# Side-chain swaps in a minibinder against a MOSC domain-containing protein

The target is a MOSC domain-containing protein from Prosthecobacter, possibly a single domain of it.

Target sequence: MPVLEAIYIAPARGQPMQRVERVVAMAGQGLVGDRYAAGLGYYSGRYDCEVTLIEAEVLESVAGEDHLPVLEGQHRRNLVTRGLDLRSLQGQRLKIGEVLLEYHRPRPPCDYLQRITQPGMTKALGRGAGIGMRVICGGLLREGMVINVEETASFTRWLP

Starting binder sequence: GATREDLRNYFEEKKDEIFSLKNSNDEELAADLVYFFIERGYSSPDDMAMRFARIMDRLAPGLSREQRRILREFAVGVLDLIWDMDYD

Here is the predicted structure of the unmutated complex.
């Protein structure tokens, strides 16, 4: 079963991501207490992601095979998943407890990530650097919750 | 820890700003919002946080970018208090 393994937020711009046991998601907003978007607010217009996700499997590979420090939030993504192929989620939603997330876009690594970690981080993560999702329904997120993959509701309204 | 009076005082400080986000005659939403801050007997901080999140989701539709930022800042303050409170 896919699970939400870890949750990270950035309480202020430029601060390390902090692992938290729980967080509230707000529809159309993202995670309460996550100052990542606020610290990058001039990038948060119509092209921003409300929540970011990355696979634990990718992080373990980067840590173990590329010897890069990524296991303690250095990846700067909000939600660490296990047992889920995030790149396959186009057109899909994730249900986690009462929270409903909808695929928005891929999140490739950027120069900022490499500047605050180590050379080679961008290359090591590659296309496994995660995705962005929108919060459709808010609620409580807690580490260990099961993730259910669902189709986008608007798509299902077309089916006879 | 924080008290229910701290939570009510925070809401009183912010309520005009929050009510300005919803220019409607939605009396049920307004009452639910007020009731959330005066209610007693929540069983846990997680239950209170979930109820708060549901109210926030009802407030969020149709907000501008600036209005969403206002709502988010309000939510930070409320949740900080919720998770700092002692429950009876």
């Amino acid at each position: 079963m896919p699970v939400l393994e870890a949750i990270y937020i950035a309480p202020a711009r430029g601060q390390p991501m902090q692992r938290v046991e729980r967080v509230v998601a707000m529809a159309g907003q993202g995670l309460v207490g996550d100052r990542y978007a606020a610290g990058l607010g001039y990038y948060s217009g119509r092209y921003d992601c409300e929540v970011t996700l990355i696979e634990a499997e990718v992080l373990e590979s980067v840590a173990g095979e590329d010897h890069l420090p990524v296991l303690e939030g250095q990846h700067r993504r909000n939600l660490v998943t296990r047992g889920l192929d995030l790149r396959s989620l186009q057109g899909q939603r994730l249900k986690i407890g009462e929270v409903l997330l909808e695929y928005h876009r891929p999140r490739p690594p950027c120069d900022y990530l490499q500047r605050i970690t180590q050379p080679g981080m961008t290359k090591a993560l590659g296309r496994g650097a995660g995705i962005g999702m929108r919060v459709i329904c808010g609620g409580l997120l807690r580490e260990g919750m099961v993730i259910n993959v669902e189709e986008t509701a608007s798509f299902t309204r077309w089916l006879p | 820890g924080a008290t229910r009076e701290d939570l009510r005082n925070y809401f009183e400080e912010k309520k005009d700003e929050i009510f300005s986000l919803k220019n409607s005659n939605d009396e049920e939403l307004a009452a639910d919002l007020v009731y959330f801050f005066i209610e007693r007997g929540y069983s846990s901080p997680d239950d209170m946080a979930m109820r708060f999140a549901r109210i926030m989701d009802r407030l969020a539709p149709g907000l501008s970018r600036e209005q969403r930022r206002i709502l988010r800042e309000f939510a930070v303050g409320v949740l900080d208090l919720i998770w700092d409170m002692d429950y009876d």

All structures and binding effects here are computer predictions, not measurements.

## p.Trp83Asp

Problem: Trp83, on binder helix 4, rests against target Arg22 and Val24. Claim: the Asp mutant is predicted to bind better than the baseline, here the starting design. Agree or disagree?

Solution: Disagree; it is predicted to bind worse and is dropped. No reliable complex emerges. A short, charged Asp probably cannot replace a broad ring over target Val24.

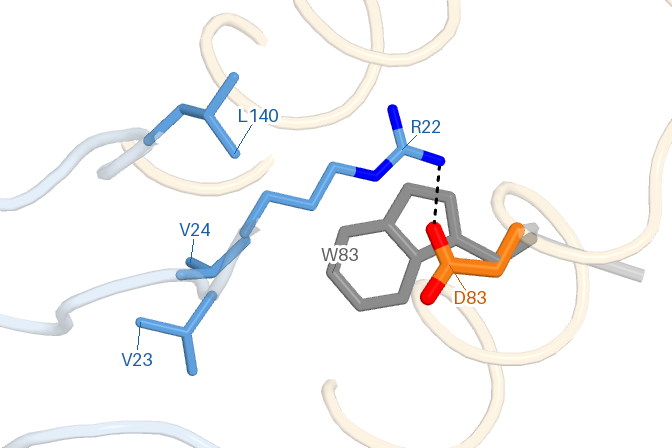
p.Trp83Asp, with the old side chain gray, the new one orange, and target residues, including Arg22 and Val24, blue. These views use one predicted model apiece and draw its polar contacts as dashes; some don't hold up in repeat predictions, and the text doesn't count them.

## p.Arg65Leu + p.Arg68Tyr + p.Leu71Ile

Problem: On binder helix 4, Arg68 touches target Gln29, Leu71 touches target Met26, and Arg65 has no consistent partner. Should this mutant bind worse than the baseline?

Solution: Yes, it is predicted to be worse, so the baseline stands. Its placement is uncertain. Branching closer to the backbone at 71 might disturb packing, but no single swap can be blamed.

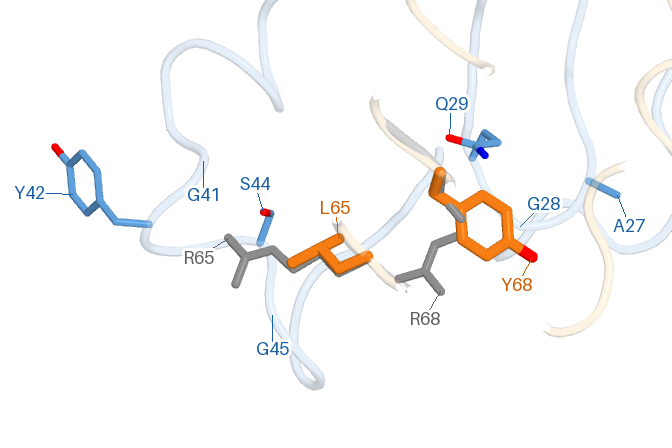
p.Arg68Tyr + p.Arg65Leu overlaid on the earlier pose, near target Gln29 and Tyr42.

## p.Lys14His + p.Met50Glu + p.Trp83Tyr

Problem: Binder Lys14, on helix 1, makes no lasting target contact. Met50, on helix 3, meets target Glu98 and Leu140, while Trp83 covers target Arg22 and Val24. Is this mutant a downgrade?

Solution: Yes, a predicted downgrade, and it is set aside. Its contacts cannot be read reliably. Placing Glu50 beside target Glu98 could cause repulsion, though the other swaps may contribute.

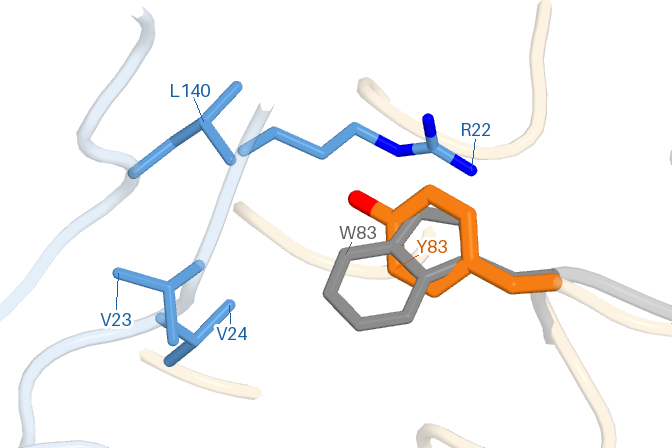
p.Trp83Tyr overlaid on the earlier pose, near target Arg22, Val24 and Leu140.

## p.Pro45Ala + p.Leu79Val + p.Trp83Phe

Problem: Binder Pro45, on helix 3, has no regular target partner. On helix 4, Leu79 contacts target Val24 and Val32, and Trp83 contacts target Arg22 and Val24. Report the expected outcome.

Solution: Predicted binding improves, and this mutant becomes the baseline. Val79 and Phe83 keep their predecessors' partners, Ala45 grazes target Arg22, and binder Arg72 now reaches target Gln29. Smaller hydrophobic side chains may seat helix 4 better, and Ala may suit helix 3, but these effects cannot be separated.

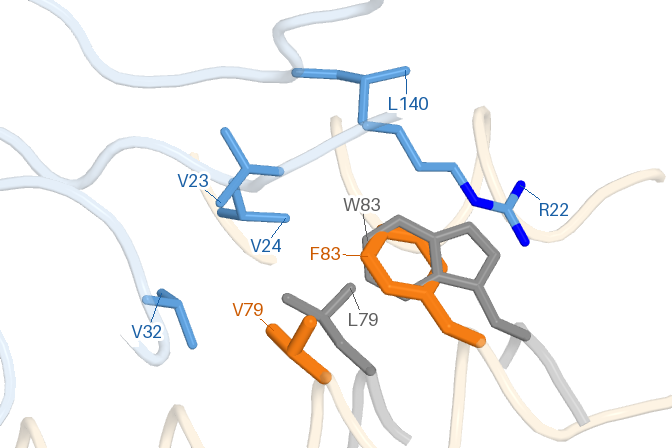
p.Trp83Phe + p.Leu79Val with target Arg22, Val24 and Val32.

## p.Ala53Gln + p.Arg72Tyr

Problem: Binder Ala53, on helix 3, lies against target Gly139. Arg72, on helix 4, touches and hydrogen-bonds to target Gln29. Would these swaps raise or lower binding?

Solution: They lower it sharply in the prediction and are discarded. No dependable docking is found. Gln may be too large for the close approach to the target's glycine, and Tyr may fit poorly where flexible Arg sits.

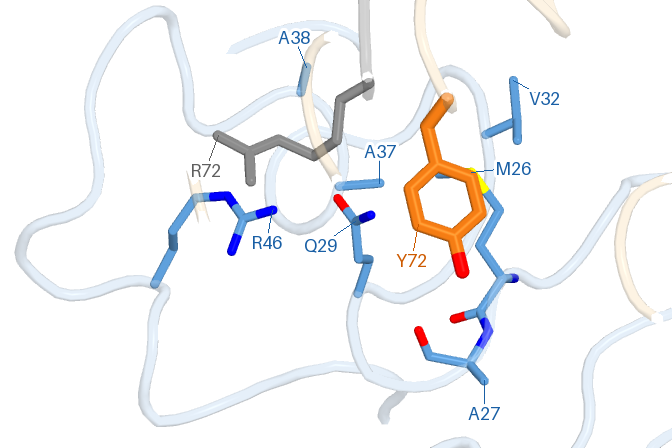
p.Arg72Tyr overlaid on the earlier pose, near target Gln29, Val32 and Ala38.

## p.Asp57Glu + p.Ala75Leu

Problem: Binder Asp57, on helix 3, hydrogen-bonds to the backbone of target Ala27 and Gly138. Ala75, on helix 4, nestles against target Met26 and Val32. What happens to binding?

Solution: It is predicted to fall steeply, leaving the baseline unchanged. The binding geometry is unresolved. Both swaps add bulk: Glu could overshoot the backbone groups, and Leu could push helix 4 away.

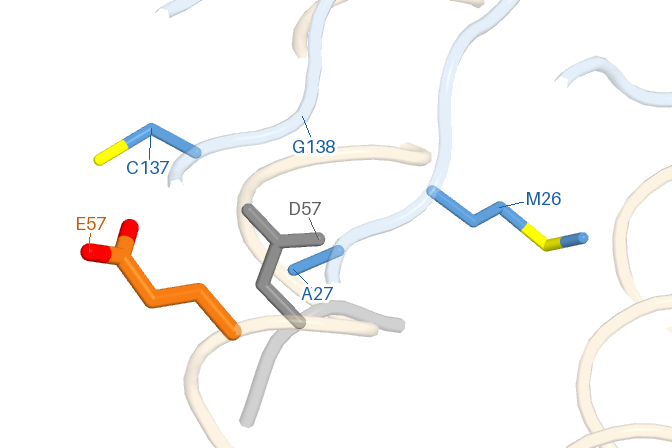
p.Asp57Glu overlaid on the earlier pose, near target Ala27 and Gly138.

## p.Ala45Leu

Problem: Binder Ala45, on helix 3, only brushes target Arg22. Claim: the Leu mutant is predicted to bind better than the baseline. Agree or disagree?

Solution: Disagree; computed binding is worse, so Ala45 stays. Leu45 forms no persistent target contact. The larger hydrophobic group apparently finds nothing useful to cover, though losing so light a touch hardly explains the decline.

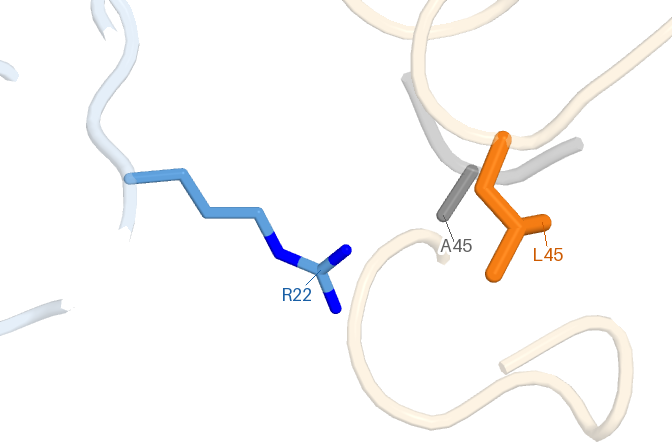
p.Ala45Leu with target Arg22.

## p.Asn25Lys

Problem: Asn25 sits in a binder loop without a stable target contact. Should the Lys mutant bind worse than the baseline?

Solution: No, it is predicted to bind better and becomes the baseline. Lys25 has no stable target partner either, and binder Arg72 loses its packing against target Gln29. The swap adds positive charge, but the contacts do not explain the gain.

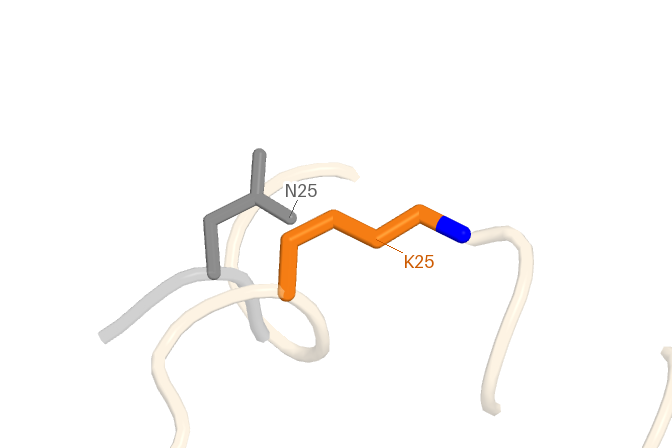
p.Asn25Lys, with no target residue close enough to draw.

## p.Met50Ile + p.Tyr87Phe

Problem: Binder Met50, on helix 3, now only skims target Glu98 and Leu140. Tyr87, in a binder loop, has no sustained target contact. Is this mutant a downgrade?

Solution: No, a predicted upgrade, and both swaps are kept. Ile50 sits more fully against target Glu98 and Leu140, while Phe87 remains unengaged. The compact, branched Ile plausibly fills this spot better, although removing the hydroxyl at 87 may also matter.

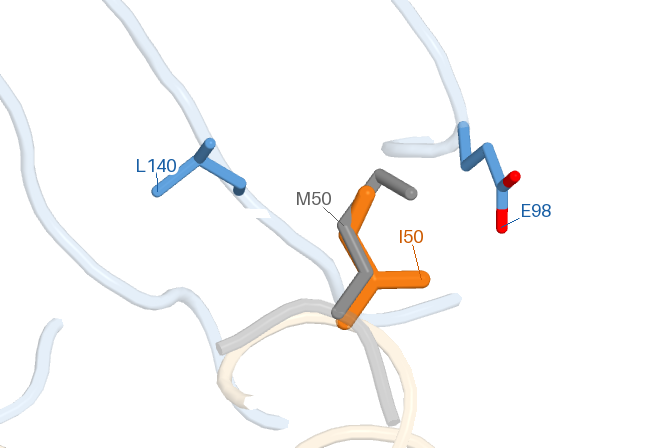
p.Met50Ile with target Glu98 and Leu140.

## p.Asp80Ala

Problem: Asp80 lies on binder helix 4, next to Val79, with no consistent target partner. Report the expected outcome of swapping it for Ala.

Solution: Binding is expected to improve, and Ala80 joins the baseline. It gains no steady contact, so the effect may be indirect. Ala favors helices more than Asp does and could stabilize the segment carrying binder Val79 and Phe83.

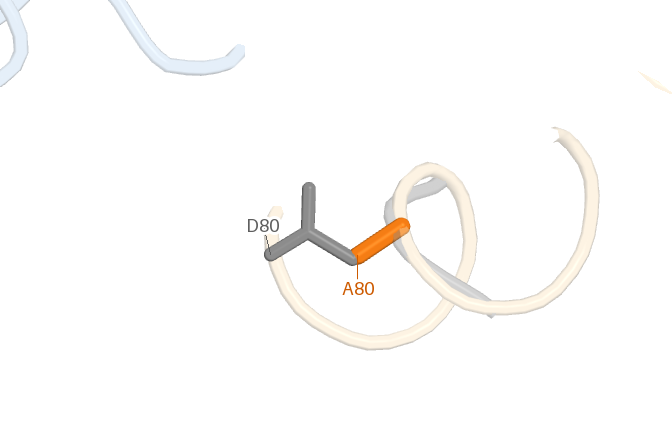
p.Asp80Ala, with no target residue within drawing range.

## p.Asp47Glu + p.Arg51Lys

Problem: Neither Asp47 nor Arg51, both on binder helix 3, regularly touches the target. Would these charge-preserving swaps raise or lower binding?

Solution: They lower predicted binding greatly, and neither is kept. The mutant has no trustworthy placement, and the contacts offer no explanation. Even conservative swaps outside the contact surface can be costly.

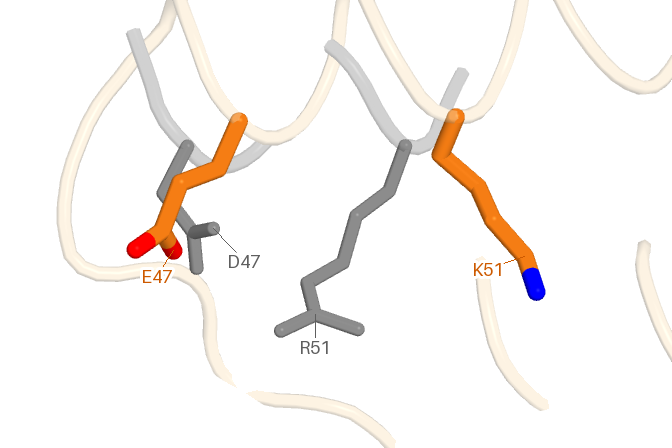
p.Asp47Glu + p.Arg51Lys overlaid on the earlier pose, with no target residue near enough to show.

## p.Asp46Tyr

Problem: Binder Asp46, on helix 3, forms salt bridges with target Arg22 and Arg142 and leans on target Leu140. What happens to binding with Tyr here?

Solution: Computed binding drops heavily, so Asp46 stays. No convincing complex is obtained. Neutral, bulky Tyr cannot form those salt bridges, which suggests that the target's arginines call for a small acidic partner.

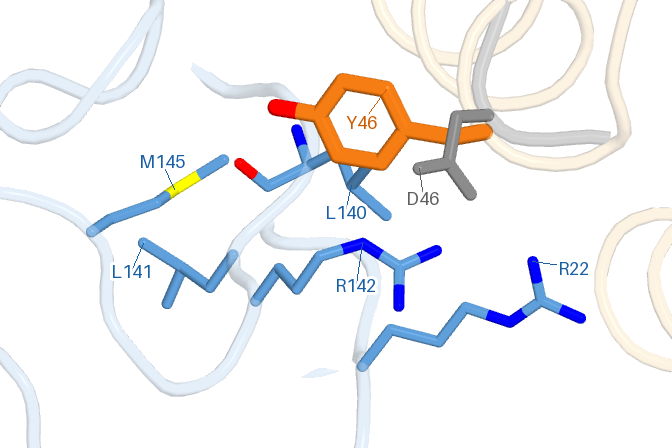
p.Asp46Tyr overlaid on the earlier pose, near target Arg22, Leu140 and Arg142.

## p.Arg65Met + p.Ala75Glu

Problem: On binder helix 4, Arg65 now lies against target Tyr42 and Tyr43, and Ala75 against target Met26 and Val32. Claim: this mutant is predicted to bind better than the baseline. Agree or disagree?

Solution: Disagree; it is predicted to bind far worse and is rejected. Its orientation is uncertain. Glu75 would bring bulk and charge into a snug hydrophobic site. Both mutants that enlarge Ala75 fare badly, but each carries another swap, so crowding remains an inference.

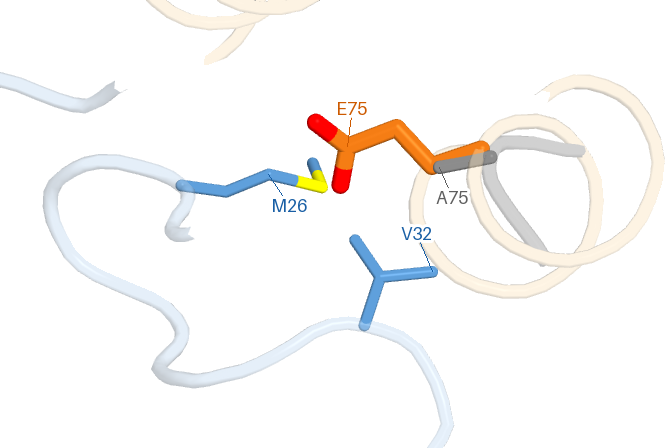
p.Ala75Glu overlaid on the earlier pose, near target Met26 and Val32.

## p.Asp57Ser + p.Ala60Leu

Problem: On binder helix 3, Asp57 hydrogen-bonds to the target backbone at Ala27 and Gly138, while Ala60 lightly touches target Ala27 and Gln29. Should this mutant bind worse than the baseline?

Solution: Yes, far worse by prediction, and the baseline holds. New contacts cannot be assigned with confidence. Ser may be too short to bridge the backbone groups, and Leu60 may lack room.

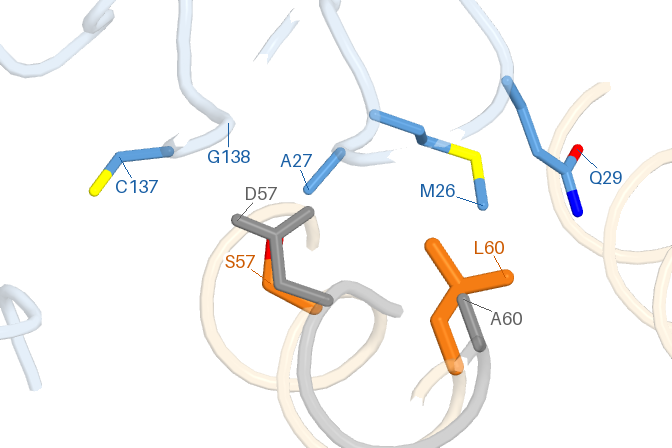
p.Asp57Ser + p.Ala60Leu with target Ala27, Gln29 and Gly138.

## p.Ala30Ile

Problem: Ala30, on binder helix 2, has no lasting contact with the target. Is the Ile mutant a downgrade from the baseline?

Solution: Yes, a large predicted downgrade, so Ala30 is retained. The complex is poorly defined, and interface contacts do not account for the loss. The bulkier Ile might disrupt the binder's own fold.

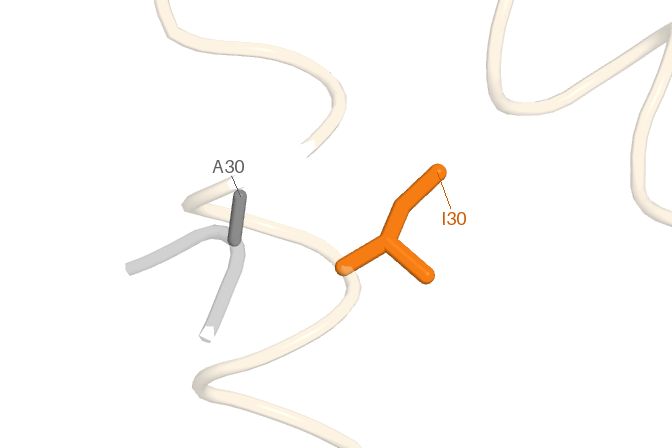
p.Ala30Ile overlaid on the earlier pose, with no target residue close enough to appear.

## The resulting design

The best design carries p.Asn25Lys + p.Pro45Ala + p.Met50Ile + p.Leu79Val + p.Asp80Ala + p.Trp83Phe + p.Tyr87Phe. It is predicted to bind far better than the start, with a confidently modelled interface.

Final binder sequence: GATREDLRNYFEEKKDEIFSLKNSKDEELAADLVYFFIERGYSSADDMAIRFARIMDRLAPGLSREQRRILREFAVGVVALIFDMDFD

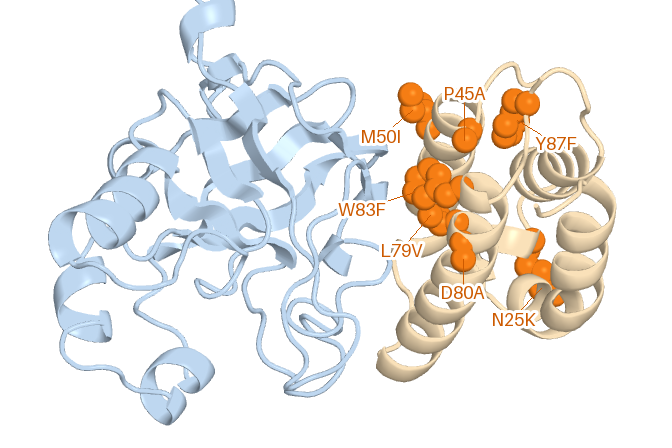
The final complex, with the target pale blue, the binder pale orange, and side chains that differ from the start as orange spheres.

## What this target wants from a binder

The predictions favor an interface carried by binder helices 3 and 4. Helix 3 supplies the polar anchors: Asp46 pairs with target Arg22 and Arg142, Arg54 pairs with target Glu98, and Asp57 hydrogen-bonds to the target backbone at Ala27 and Gly138. Among them sit nonpolar residues, with Ile50 against target Glu98 and Leu140, small Ala53 against target Gly139, and Met56 against target Met26.

On helix 4, the predictions favor a hydrophobic face of Leu71, Ala75, Val76 and Val79 over target Val24, Met26 and Val32, followed by aromatic Phe83 against target Arg22, Val24 and Leu140. Long arginines line the edge: Arg65 meets target Tyr42 and Tyr43, Arg68 meets target Gln29, and Arg72 meets target Ala38. Outside the contact surface, binder Lys25 and Ala80 each improve predicted binding.

The predictions argue against binder Tyr46, Leu45 and Ile30, each tested alone. With less certainty, because the swaps come in groups, they discourage enlarging Ala53 or Ala75, replacing Asp57, or changing Asp47 and Arg51 together. They also disfavor acidic side chains at the binder's hydrophobic contacts, clearly at position 83 and possibly at 50 and 75.